A nanobody against a BolA-like protein

A lone arginine, long and positively charged, stands out in the target site on this BolA-like protein, a mostly helical surface with lysines on neighbouring loops. Every structure and binding outcome here is a computer prediction, with nothing measured at the bench.

Target sequence: MSRIERIQEKLSVLKPHFQEIIDESYKHASHYDGIHSHIKIRIAAETLQGKSLIVSHRTINNLLADEFNSGLHALSIEVI

Starting nanobody: EVQLVESGGGLVQAGGSLRLSCVASGITISSSLMAWYRQPPGNERDWVATIYGGSTSYADSVKGRFTVSRDNAKNTLYLQMNSLEPEDTATYYCWDIWENIWGQGTLVTVSS

Predicted structure:
């Protein structure tokens, strides 16, 4: 299962009605495998509605903690 | 201080049932984003079920066999596990996702 597919599955916990996972690795020269090392997430979910950006970003970072341990170098989050 | 304590784990034969409990203090679980996760031996924690408000969701591997619920008067989260299989063997954790608080876990072993 690819990193993008794993991220999609992990974010399903939040029951998003919109999510878009964008590979931005091409912008930042590869360090190791280079695949999906820099990811942008655009997401809308009722479970994030009314939460501060700090809480929302912390929540998503916590859900994806294992990806940071396995080659995810940067994550950009846009909560819609 | 927020604390989550799981209980109800144990040894059960395949096809059996168990109900896990997660007693919360310092938060009100009826207004929290709560989940059950499990960690099989030697593996990462896997999502099992989520409850928020009146909405529940389940991982495909447990759908139809597991039910998450809560008792607001006891501030307790439950996981009813039916038709257990050996691959359900894991330490089960409850998690307050927004506060990032985990319980210590309760071990479930399903023998064939």
């Amino acid at each position: 299962m690819s990193r993008i597919e794993r991220i999609q599955e992990k974010l399903s916990v939040l029951k998003p009605h919109f999510q878009e996972i964008i590979d931005e690795s091409y912008k930042h020269a590869s360090h190791y495998d280079g695949i999906h090392s820099h990811i942008k997430i655009r997401i809308a979910a009722e479970t994030l509605q009314g939460k501060s950006l700090i809480v929302s970003h912390r929540t998503i970072n916590n859900l994806l903690a294992d990806e940071f341990n396995s080659g995810l170098h940067a994550l950009s989050i846009e909560v819609i | 201080e927020v604390q989550l304590v799981e209980s109800g784990g144990g040894l059960v034969q395949a096809g059996g049932s168990l109900r896990l409990s997660c007693v919360a203090s310092g938060i009100t679980i009826s207004s929290s984003l709560m989940a059950w996760y499990r960690q099989p031996p030697g593996n990462e924690r896997d999502w099992v079920a989520t409850i928020y408000g009146g909405s529940t969701s389940y991982a495909d591997s447990v759908k139809g066999r597991f039910t998450v619920s809560r008792d607001n008067a006891k501030n307790t989260l439950y996981l009813q596990m039916n038709s257990l299989e050996p691959e359900d063997t894991a330490t089960y954790y409850c998690w307050d996702i927004w506060e990032n608080i985990w319980g210590q876990g309760t071990l479930v072993t399903v023998s064939s």

Numbering runs sequentially along each chain. Mutations are always in the nanobody, and each variant is compared with the parent, the best design so far.

What do Thr50→Ser and Ser57→Tyr, both in CDR2, do? The variant ranks far worse. Thr50 grazes target Val13 and Ser57 rests against target Lys15 in the parent, but the variant has no reliable pose. Either the lost methyl or the bulky ring could be responsible.

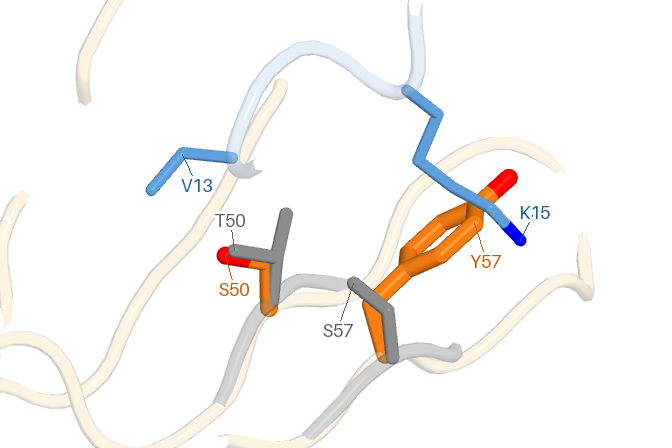
Thr50→Ser and Ser57→Tyr on the parent's pose near target Val13 and Lys15, with old side chains gray, new ones orange and target residues blue. The close-ups each come from a single predicted structure, whose polar contacts are dashed; the description keeps to bonds found in a majority of the models.

How about Ser57→Gly with Asn100→Lys in CDR3? This also ranks far worse, with no dependable pose. Glycine removes the side chain lying against target Lys15. Lysine replaces a faint contact with target Asn62 and may be repelled by target Arg58.

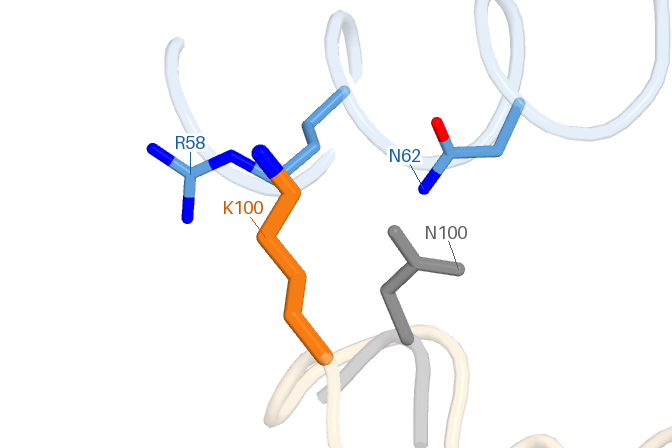
Asn100→Lys near target Arg58 and Asn62.

What follows from Leu33→Phe in CDR1 with Ser57→Glu? The pair ranks far worse. Leu33 originally lies against target Thr47, and Ser57 against target Lys15. Although glutamate might seem a natural partner for lysine, no convincing complex emerges.

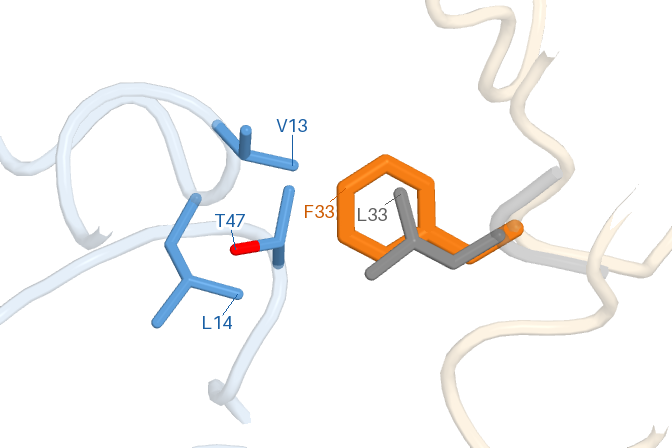
Leu33→Phe near target Val13, Leu14 and Thr47.

And Leu33→Phe alone? It ranks better and becomes the parent. The larger ring keeps target Thr47 and reaches target Val13 and Leu14, plausibly filling a hydrophobic patch. The nanobody's Trp98 also gains contact with target Val55, and its Asn100 hydrogen-bonds to target Asn62. This points to Glu57 as the previous variant's problem.

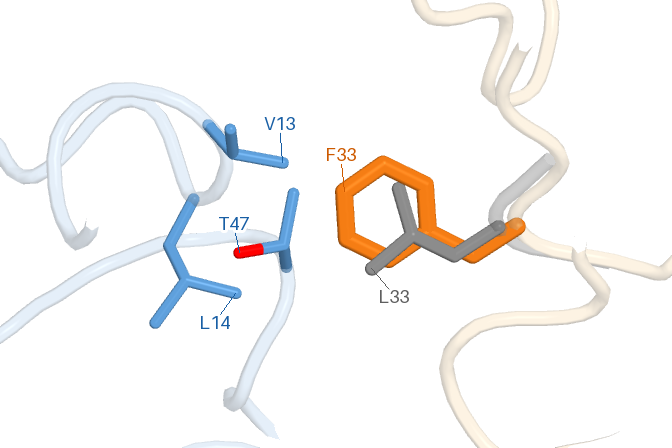
Leu33→Phe beside target Val13, Leu14 and Thr47.

How do Thr50→Leu and Tyr52→Glu fare in CDR2? Together they rank far worse, and the pose becomes uncertain. Leucine enlarges a slight contact with target Val13, while glutamate replaces a ring lying on target Thr47. An acid near target Glu46 may be unwelcome here, but the effects are not separated.

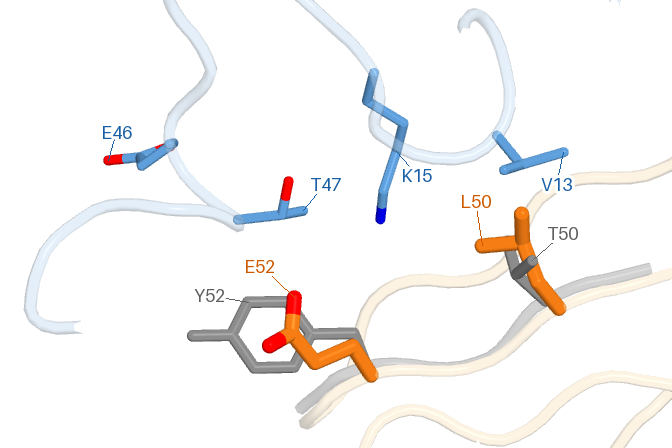
Thr50→Leu and Tyr52→Glu near target Val13, Lys15, Glu46 and Thr47.

What happens with Phe33→Val and Ile97→Ala in CDR3? The design ranks far worse and has no trustworthy pose. Both mutations remove hydrophobic bulk, from the ring covering target Val13, Leu14 and Thr47 and from an isoleucine brushing target Val13 and Thr59.

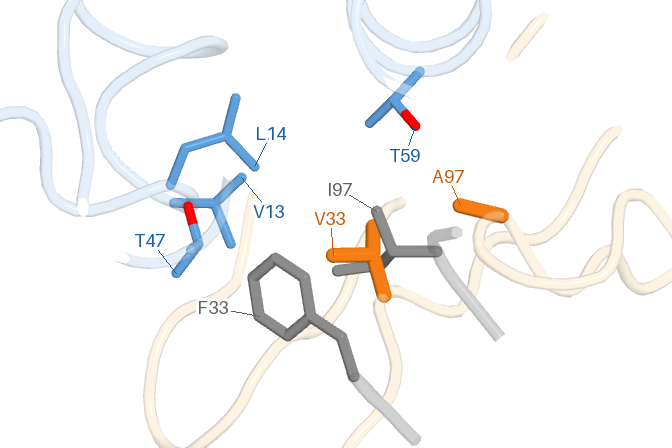
Phe33→Val and Ile97→Ala near target Val13, Leu14, Thr47 and Thr59.

What about Tyr52→Asn with Ser57→Asp? Again the variant ranks far worse, without a settled pose. It gives up the ring on target Thr47 and puts an acid where serine skims target Lys15. Either could matter.

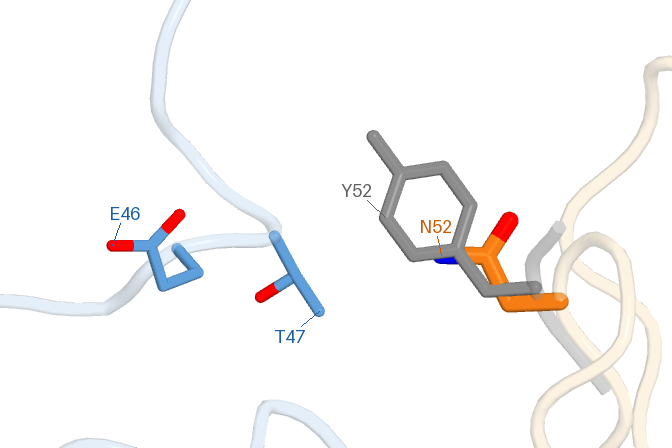
Tyr52→Asn near target Glu46 and Thr47.

Does Ser57→Asn alone make a difference? It ranks about the same, so the parent stays. Asparagine lies more fully against target Lys15 than serine does, showing that a small neutral amide is tolerated.

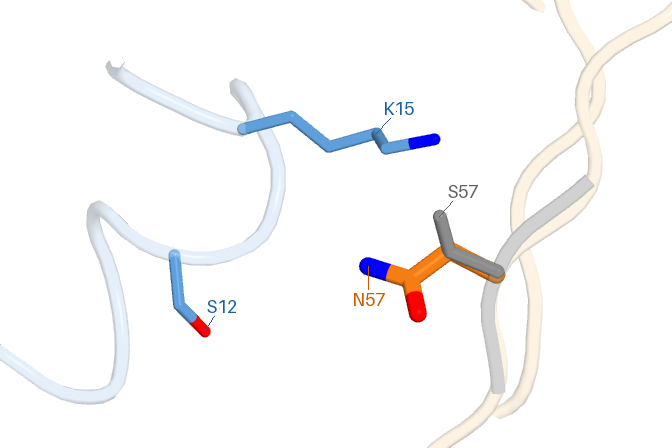
Ser57→Asn beside target Ser12 and Lys15.

What does Trp98→Thr do in CDR3? It ranks worse. Tryptophan lies against target Thr47, Lys51 and Val55, hydrogen-bonds to the Thr47 backbone, and uses its own backbone to bond to target Arg58. Threonine instead bonds to target Thr59 and, through its backbone, to target Asn62. The pose shifts: Phe33 leaves target Val13 for target Leu48 and Thr59, and the nanobody's Ser55 loses its bond to target Lys15. The new contacts apparently do not repay the losses.

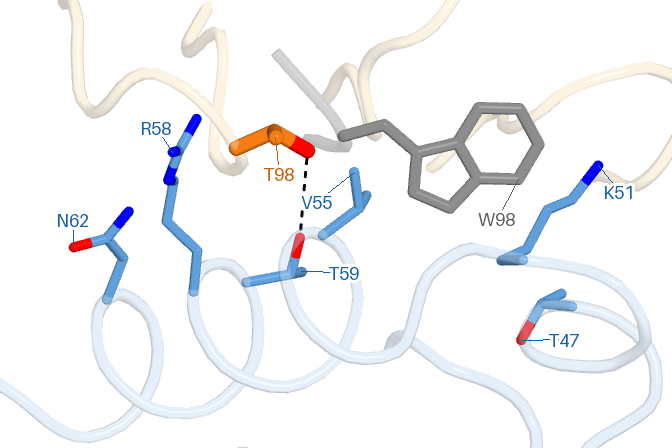
Trp98→Thr among target Thr47, Lys51, Val55, Arg58, Thr59 and Asn62.

And Trp98→Thr together with Thr50→Leu? This ranks better, and both mutations enter the parent. The pose shifts again, with Thr98 making the same hydrogen bonds and touching target Val55. Phe33 trades target Val13 for target Leu48, Val55 and Thr59, while Leu50 presses on Val13, which threonine only grazed. Since Thr98 alone ranks worse, leucine makes the difference in this setting, probably by covering the valine that the ring vacates.

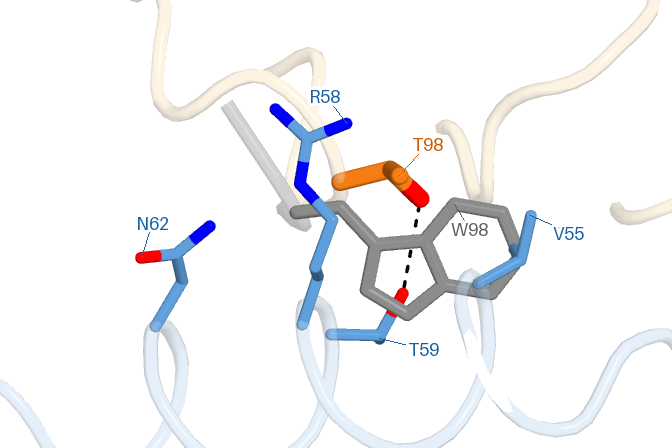
Trp98→Thr near target Val55, Arg58, Thr59 and Asn62, with the old binder laid onto the new pose.

How do Ser31→Pro and Phe33→Trp fare in CDR1? They rank far worse. Proline loses serine's light touch on target Val55. Tryptophan retains target Leu14, Thr47, Leu48 and Thr59 but also loses Val55. These modest changes hardly explain the drop, though a crowded ring or stiffened loop might.

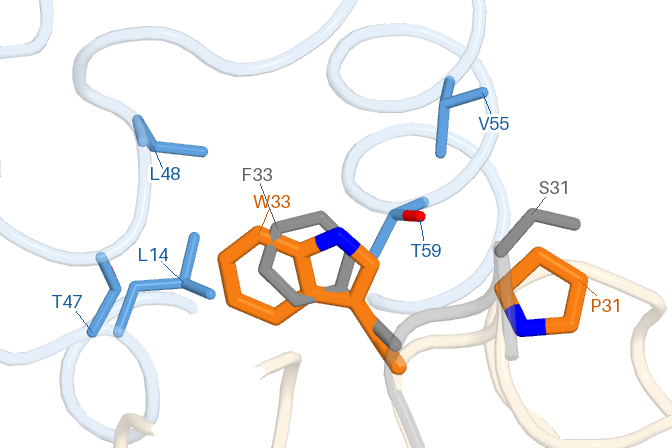
Ser31→Pro and Phe33→Trp near target Leu14, Thr47, Leu48, Val55 and Thr59.

What does Tyr52→Glu do on this parent? Its rank is essentially unchanged, and it is not kept. Tyrosine now lies against target Lys51 and Val55. Glutamate gives up the valine but forms a salt bridge with the lysine, perhaps an even trade. Its earlier poor showing with Leu50 came with Trp98 present, suggesting that the pose matters.

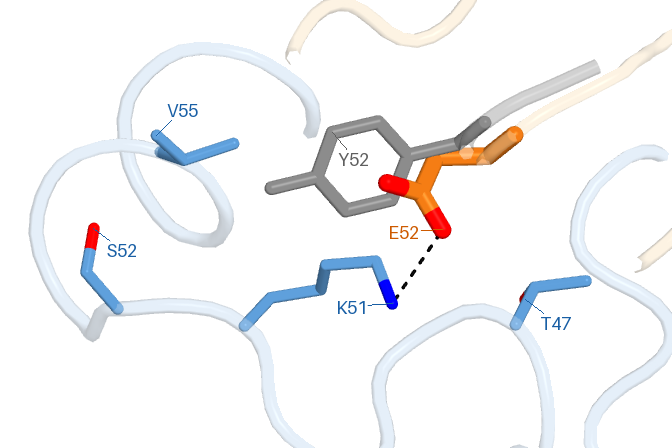
Tyr52→Glu near target Thr47, Lys51, Ser52 and Val55.

What about Ser55→Pro and Tyr58→Lys in CDR2? The variant ranks level with the parent, which stays. Serine's contact with target Thr47 fades, and tyrosine's backbone hydrogen bond to target Lys15 gives way to a glancing touch. Neither contact seems essential.

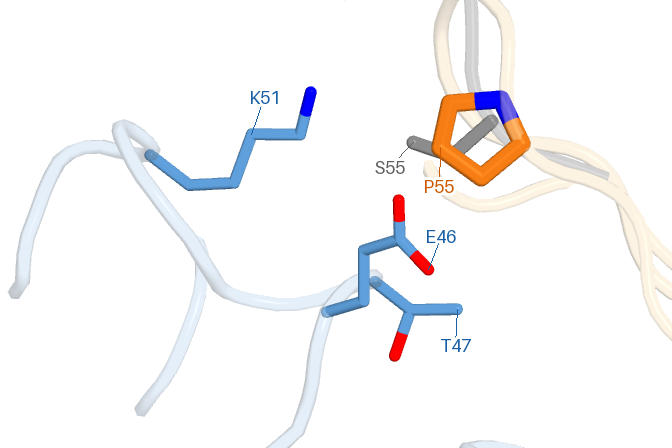
Ser55→Pro near target Glu46, Thr47 and Lys51.

How does Tyr52→Gln fare with Ser57→Asn? The pair ranks better and is carried forward. Glutamine keeps target Lys51 while releasing target Val55. Like serine in this pose, asparagine rests on target Lys15 and bonds to the target's Val13 backbone, but it adds a bond to the target's Ser12 backbone. That extra anchor may help, although neither mutation is tested alone on this parent.

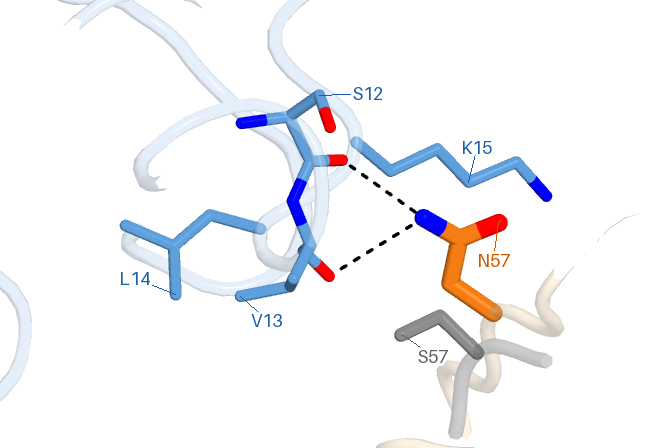
Ser57→Asn beside target Ser12, Val13, Leu14 and Lys15.

What does Leu50→Lys do? It ranks far worse, leaving no credible pose. Leucine covers target Val13, and lysine would probably bury an unpaired charge against that nonpolar side chain.

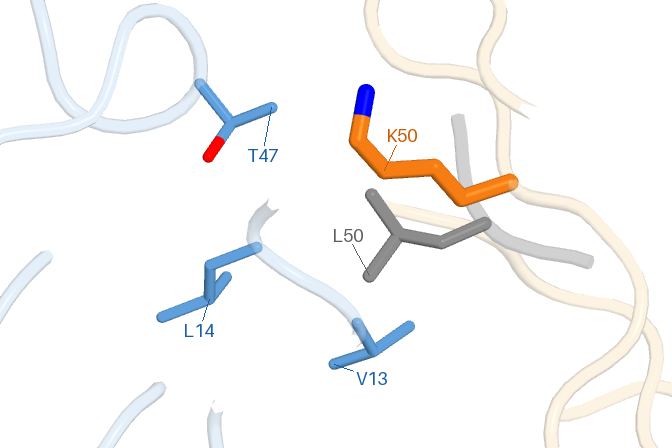
Leu50→Lys near target Val13, Leu14 and Thr47.

And Phe33→Gly with Thr98→Ala? This variant ranks far worse too, and cannot be placed with confidence. It removes both the ring spanning target Leu14, Thr47, Leu48, Lys51, Val55 and Thr59 and the hydroxyl bonded to target Thr59. Their separate costs are unknown.

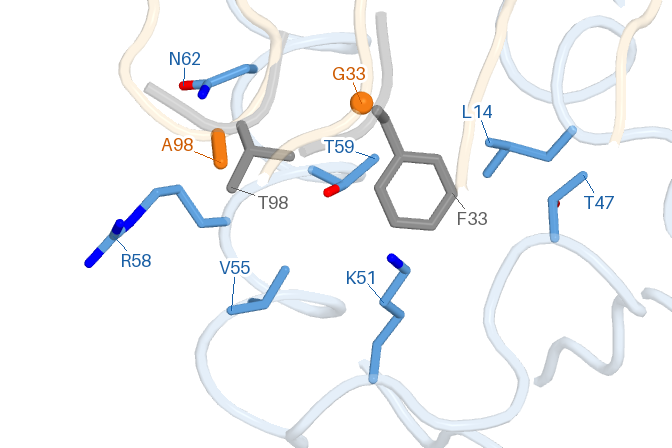
Phe33→Gly and Thr98→Ala near target Leu14, Thr47, Lys51, Val55, Arg58, Thr59 and Asn62.

What comes of Leu50→Asn with Asn57→Asp? They rank far worse, with no firm pose. Asparagine offers target Val13 a polar group in place of leucine. Aspartate lacks the amide hydrogens that could bond to the backbone carbonyls of target Ser12 and Val13. Both changes could contribute.

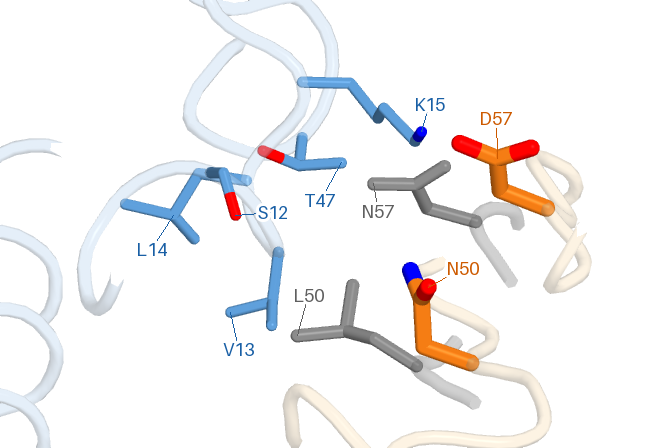
Leu50→Asn and Asn57→Asp near target Ser12, Val13, Leu14, Lys15 and Thr47.

The best design carries Leu33→Phe, Thr50→Leu, Tyr52→Gln, Ser57→Asn and Trp98→Thr. It ranks far better than the start, with a confidently predicted interface.

Final nanobody: EVQLVESGGGLVQAGGSLRLSCVASGITISSSFMAWYRQPPGNERDWVALIQGGSTNYADSVKGRFTVSRDNAKNTLYLQMNSLEPEDTATYYCWDITENIWGQGTLVTVSS

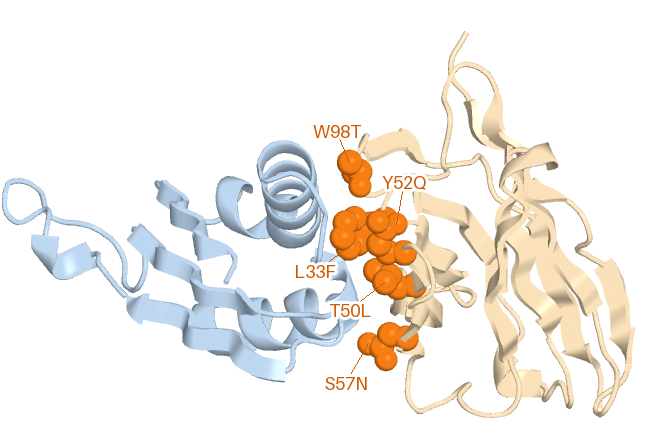
The final complex, with the target pale blue, the binder pale orange and side chains that differ from the start as orange spheres.

The predictions favor a hydrophobic centre with polar anchors around it. Nanobody position 33 suits phenylalanine, spread over target Leu14, Thr47, Leu48, Val55 and Thr59. Leucine at 50 joins framework Trp47 on target Val13, and pairs with threonine at 98, which bonds to target Thr59 and Asn62. The nanobody's unchanged Trp95 and Ile97 cover target Leu63, and its Glu99 forms a salt bridge with target Arg58. Position 57 suits a small neutral hydrogen-bond donor facing the backbone of target Ser12 and Val13, while 52 accepts glutamine, glutamate or tyrosine beside target Lys51.

The predictions argue against a positive charge at 50 and against shrinking Trp98 without Leu50. On evidence from paired mutations only, they also discourage asparagine at 50, a smaller or larger residue at 33, and an acid at 57, despite the target lysine next door.